# Side-chain changes in a minibinder against a bacterial dehydrogenase

The target was a bacterial dehydrogenase, or possibly one domain of it: MKFMVIRRADAETEAGVMPGAELIADMTQFHEDAAKAGIVIAGSGLMPTSRGAKVKFNNGRPTVIDGPFAEAKELIAGYTLIEVPSREAAIEWVKGWPRLDGHGNVEIEIRQLFTEEDFGDAYTEAMASRDAARNALGKPE

The starting minibinder had 89 residues: MDEKEEKKYMKIFEKVFKKLLEEALSEDGEKGFKKLSKNPMESVEKLLKEYPNDSKLMRDLKKIYNNRKLRAALYVHLFEEIRKYEEEQ

Co-folded model of the target and the binder:
């Protein structure tokens, strides 16, 4: 099962307050240990929303809204994609989150990703056709 | 894979935790346990380095470590055991 592990933003992350050296070390070691275990797919911290934008569609018409989104809903400050046996396993891993993050007041959201099976046969056939075309081109890896 | 194979590995995982805990407590007591609880895979790698092929358990652990899915399953299991140990204290 794949999960997106989302570190929620807070006032400090939105203000661009950088983590101190001790938090960086703890967070690096936490993620390196998980990577040794083979559960980490990808992850990154995110810049404050002042560095971002939204593209909002209303009846198919796009509008660009520049950051910051400080009064917007639930903002995010980082993510980690993981693969673990269950949702309960993801929860147990997140309970090990470095305590220095957010001064011990951090919120971590856990969301399961879709699988190919959730979309059914049409998706599976499309992916098989793409993979066959890639292999026929002799692409390494 | 199947439930029968899963139960086999769960027993091995329990033995691995007992050995990791024994090593952690005997080396540095509660400080050793905190290291294990914070970074369990670092402790697993240390154990494999110190006791390569020393027993059936260590040979089984080496096979688990070399298989990405089994290594991930071990890692999750170690956190469950760590939490149970902490609650019993």
């Amino acid at each position: 099962m794949k999960f997106m592990v989302i570190r929620r933003a807070d006032a400090e992350t939105e203000a661009g307050v950088m983590p101190g050296a001790e938090l960086i070390a703890d967070m690096t070691q936490f993620h390196e240990d998980a990577a040794k275990a083979g559960i980490v797919i990808a992850g990154s911290g995110l810049m404050p929303t002042s560095r971002g934008a939204k593209v909002k569609f209303n009846n198919g018409r796009p509008t660009v809204i520049d950051g910051p989104f400080a009064e917007a809903k639930e903002l995010i400050a980082g993510y980690t994609l993981i693969e673990v046996p269950s949702r309960e396993a993801a929860i147990e891993w997140v309970k090990g989150w470095p305590r220095l993050d957010g001064h011990g007041n951090v919120e971590i959201e856990i969301r399961q990703l879709f699988t190919e099976e959730d979309f059914g046969d049409a998706y599976t056939e499309a992916m098989a056709s793409r993979d066959a075309a890639r292999n026929a081109l002799g692409k390494p890896e | 894979m199947d439930e029968k194979e899963e139960k086999k590995y769960m027993k091995i995982f329990e033995k691995v935790f007992k050995k990791l805990l024994e090593e952690a407590l005997s080396e540095d007591g509660e400080k050793g346990f905190k290291k294990l609880s914070k970074n369990p895979m670092e402790s697993v790698e240390k154990l494999l380095k110190e006791y390569p092929n020393d027993s059936k358990l260590m040979r089984d652990l080496k096979k688990i470590y070399n298989n990405r899915k089994l290594r991930a399953a071990l890692y999750v299991h170690l956190f469950e055991e760590i939490r149970k140990y902490e609650e019993e204290q």

Nothing here was measured experimentally; structures and binding effects alike are computational predictions.

## Y75I

We begin in the binder's helix 5, with the starting design as our reference. Y75I replaced a tyrosine that lay against target A34, A37, I39 and W93 and hydrogen-bonded to W93. The predicted result was a loss of binding. The candidate could not be placed reliably on the target, but perhaps isoleucine was too short to span that patch.

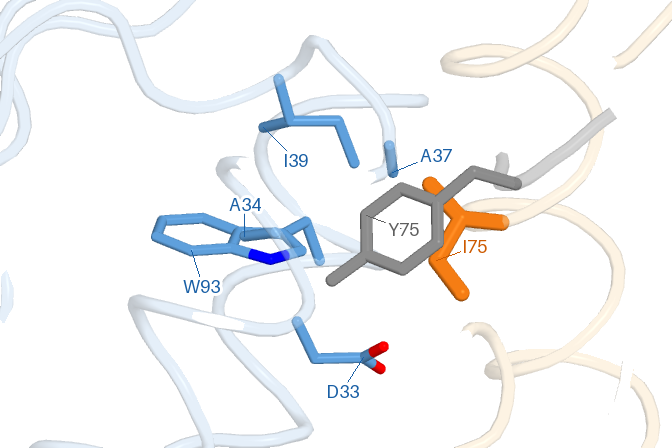
Y75I beside target D33, A34, A37, I39 and W93, with the old side chain gray, the new one orange and target residues blue. These views use one predicted model apiece and draw its polar contacts as dashes; the text follows the consensus of the predictions, so the two can differ.

## Y75F

Y75F kept that ring and removed its hydroxyl. This candidate was predicted to bind about equally, so tyrosine stayed. Phenylalanine covered the same patch, plus target D33, without the hydrogen bond to W93. The ring therefore seemed to matter more than the hydroxyl.

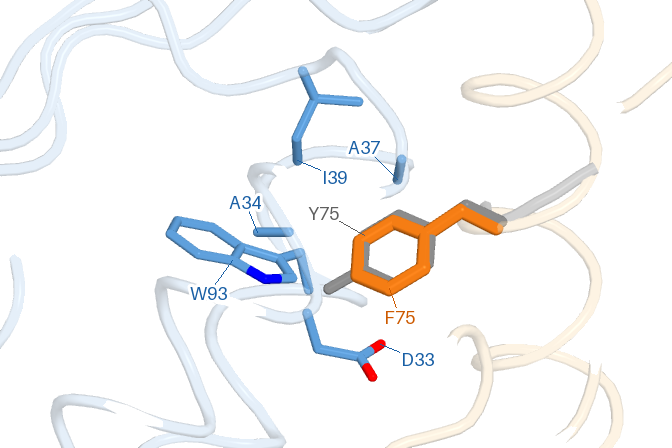
Y75F beside target D33, A34, A37, I39 and W93.

## V76I

Next door, V76I enlarged a side chain that touched target A89. Our model estimated that this boosted binding, and the candidate became the reference. Isoleucine reached target E92 and W93 as well as A89, probably burying more nonpolar surface. Binder E80 also came up against the like-charged target E92.

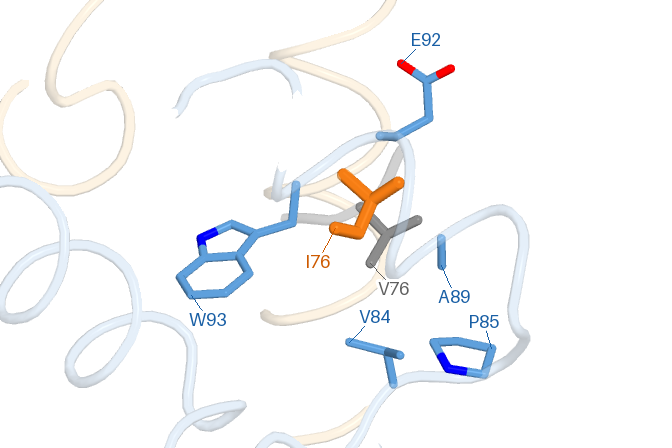
V76I with target V84, P85, A89, E92 and W93.

## M41R

Over in helix 3, M41R changed a residue that rested against target D33 and A37 and bonded to D33 through its backbone. The mutation made predicted binding much weaker, and methionine stayed. No dependable arrangement of the complex emerged, so we can only suspect that a long, charged side chain fitted poorly there.

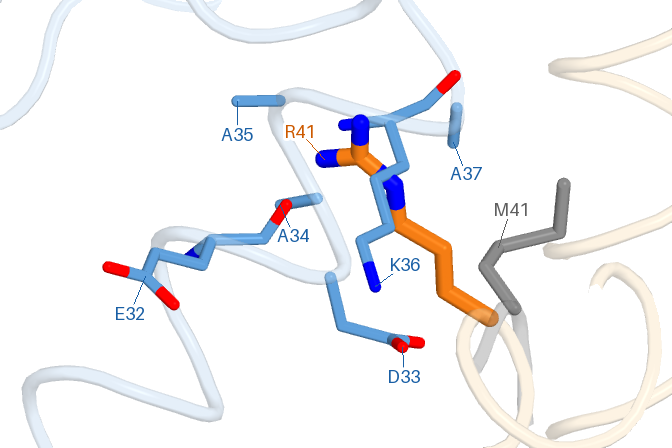
M41R laid onto the reference's pose, with target E32, D33, A34, A35, K36 and A37.

## N39S

N39S shortened a loop residue that touched target Q29 and D33 and hydrogen-bonded to the backbone of Q29. The prediction placed this candidate above the reference, which it replaced. Serine bonded to the Q29 side chain instead, and binder M41 gained contact with target K36. A smaller polar residue may have let the loop settle more snugly.

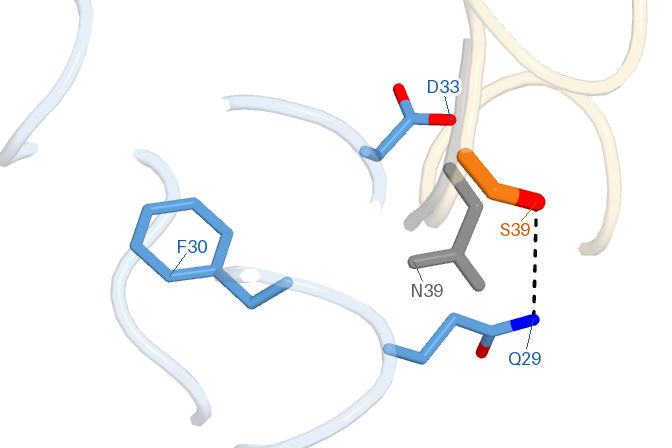
N39S with target Q29, F30 and D33.

## E80K

Back in helix 5, E80K reversed the charge of the glutamate beside target E92. The computed result was an improvement in binding, and the mutation was carried forward. Lysine still touched E92, but no salt bridge appeared. Relief of repulsion, perhaps with some longer-range attraction, was the likely reason.

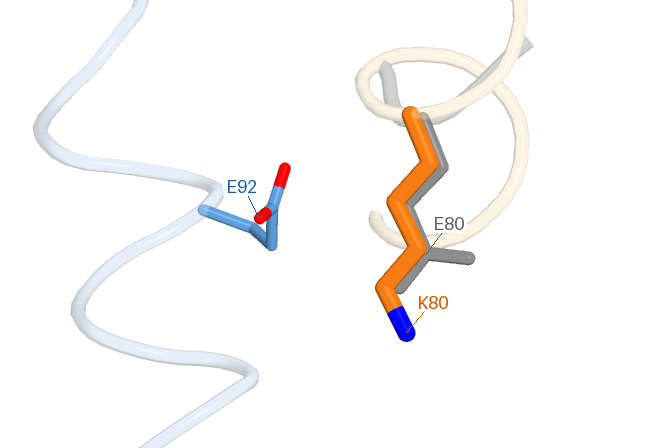
E80K beside target E92.

## R71Y

R71Y replaced a helix 5 arginine that hydrogen-bonded to the backbone of target K36 and leaned on A37. This candidate was expected to bind far worse and was set aside. Tyrosine kept the A37 contact but lost the bond, and binder M41 lost its backbone bond to target D33. Arginine's flexible reach to the target backbone probably helped seat the whole binder.

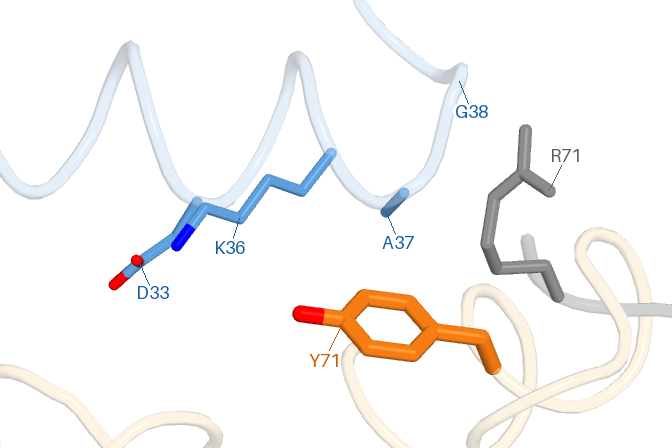
R71Y with target D33, K36, A37 and G38.

## F79L

Further along helix 5, F79L removed a ring that lay against target W93. Our model estimated stronger binding, making this the new reference. Leucine kept the W93 contact, and binder A72 regained a backbone bond with target A37, although binder S39 and Y75 gave up some contacts. The smaller hydrophobic residue may have let the helix sit better.

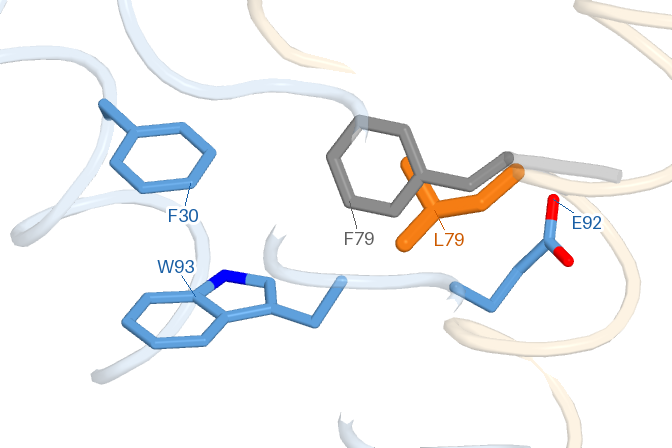
F79L with target F30, E92 and W93.

## L79K

L79K put a charge in place of that leucine against target W93. It made modelled binding much weaker, so leucine remained. Lysine only grazed target F30 and E92, and binder Y75 lost its hydrogen bond to W93. Having an acidic residue nearby apparently could not make up for losing the nonpolar contact.

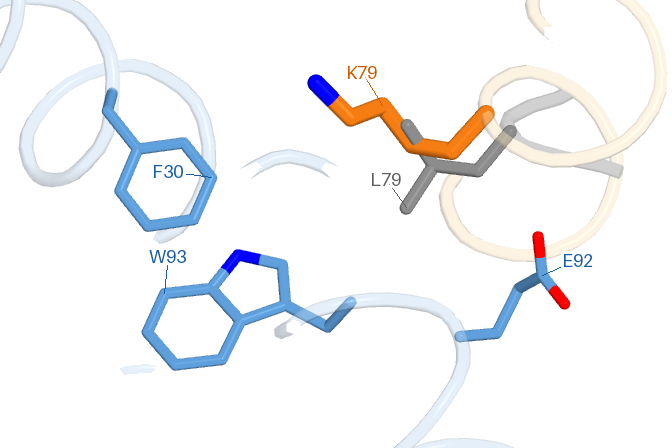
L79K with target F30, E92 and W93.

## P40R

At the start of helix 3, P40R replaced a proline that only brushed target D33. The calculation placed it far below the reference, and it was dropped. Arginine formed a salt bridge and a backbone hydrogen bond with D33, but bonds from binder E42 to target D33 and from binder R68 to target G38 disappeared. Proline may have held the helix start in a shape that the wider interface needed.

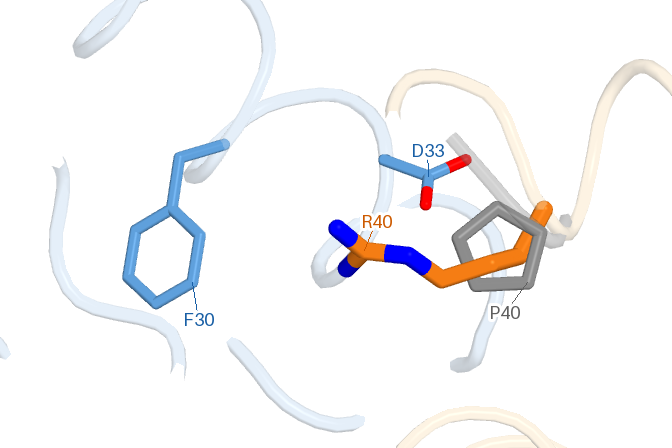
P40R with target F30 and D33.

## E23K

E23K reversed a charge in helix 1, at a position with no lasting contact with the target. The predicted result was essentially no change in binding, and the reference stood. Lysine found no stable partner either, presumably lying too far away to matter.

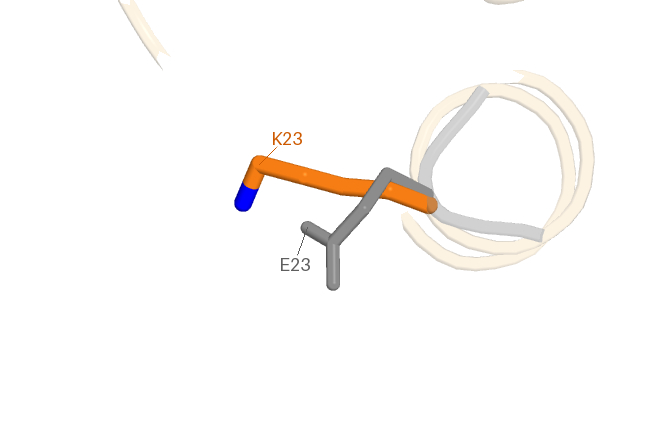
E23K, with no target residue close enough to be drawn.

## K38Q

In helix 2, K38Q neutralized a lysine that skimmed target D26 and Q29. The candidate was computed to bind about as well as the reference, so lysine was kept. Glutamine made only glancing contact with Q29, suggesting that this edge position contributed little.

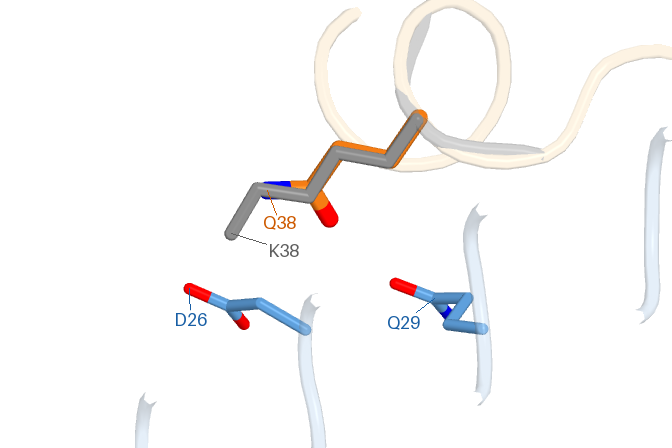
K38Q with target D26 and Q29.

## K80N

K80N exchanged the lysine touching target E92 for a shorter, neutral residue. Our model estimated that this diminished binding, and lysine stayed. Asparagine still touched E92, while binder S39 lost its bond to target Q29. Since lysine outranked both glutamate and asparagine, the positive charge itself probably helped.

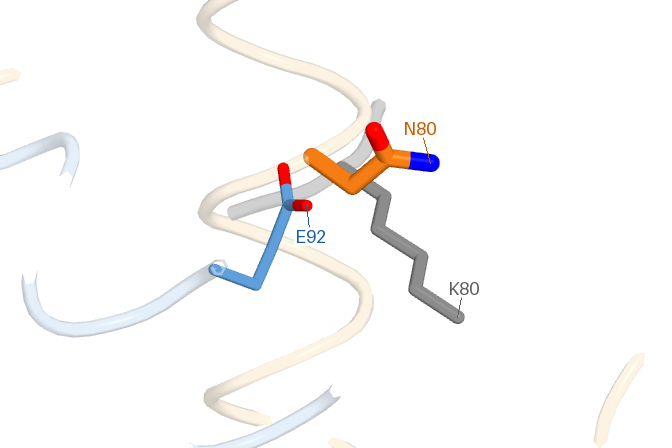
K80N beside target E92.

## S39H

Returning to the loop, S39H put a ring where serine had hydrogen-bonded to target Q29. This made predicted binding far weaker, leaving the reference unchanged. Histidine touched Q29 without bonding to it, and binder E42 lost its backbone bond to target D33. As with the asparagine comparison, this suggested little room for bulk.

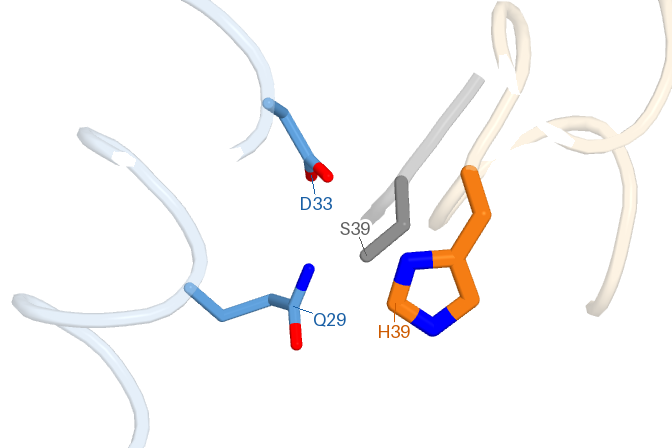
S39H with target Q29 and D33.

## L79A

L79A trimmed the leucine against target W93 to a methyl group. The prediction placed the candidate below the reference, and it was not kept. Alanine made no persistent target contact, and binder S39 lost its bond to target Q29. Position 79 seemed to need enough nonpolar length to reach W93, with leucine fitting better than phenylalanine.

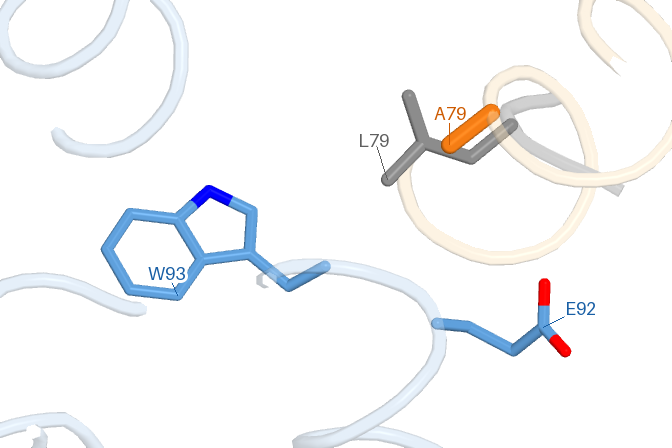
L79A with target E92 and W93.

## M41Y

M41Y replaced the methionine that now touched target D33, K36 and A37 and bonded to D33 through its backbone. The computed result was a large loss of binding, so methionine was retained. Tyrosine touched the same residues, but the backbone bonds from binder positions 41 and 42 to D33 vanished, even as new contacts formed elsewhere. The rigid ring probably displaced the start of helix 3.

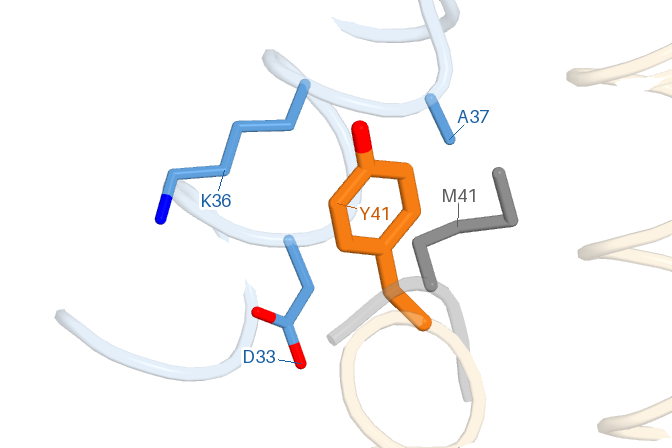
M41Y with target D33, K36 and A37.

## N39S, V76I, F79L and E80K together

The best design in the series carried N39S, V76I, F79L and E80K. Its predicted binding was far better than the starting design's, and its interface was modelled with confidence.

Its sequence was: MDEKEEKKYMKIFEKVFKKLLEEALSEDGEKGFKKLSKSPMESVEKLLKEYPNDSKLMRDLKKIYNNRKLRAALYIHLLKEIRKYEEEQ

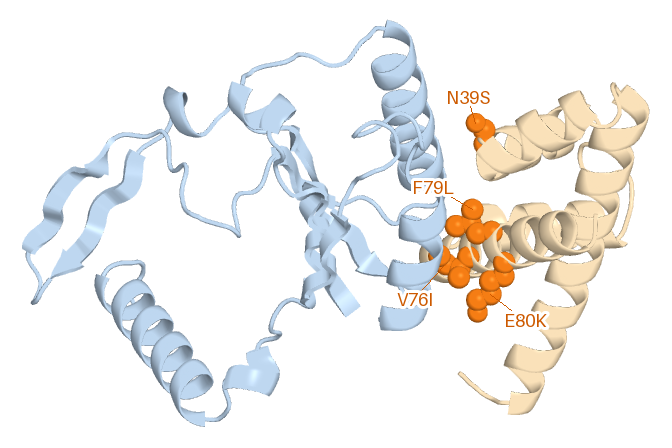
The whole final complex, with the target pale blue, the binder pale orange and the side chains that differ from the start as orange spheres.

So what did this target want from a binder? Along the binder's helix 5, the predictions favored a nonpolar face against target A34, A37, I39, A89 and W93: an aromatic ring at 75, isoleucine at 76 and leucine at 79. Around that face they favored arginine at 71, reaching the backbone of target K36, and lysine at 80, beside target E92. Binder E45, R68 and R83 formed modelled salt bridges with target K36, E83 and E92, respectively, but were never varied.

Facing target Q29 and D33, the predictions favored a small polar serine at binder position 39, proline at 40 and flexible methionine at 41, with the backbone at 41 and 42 bonded to D33. They disfavored bulky replacements at 39 to 41, tyrosine at 71, loss of the ring at 75, a charged or tiny residue at 79, and an acid at 80. Above all, they warned against gaining new contacts at the expense of those backbone bonds to target D33.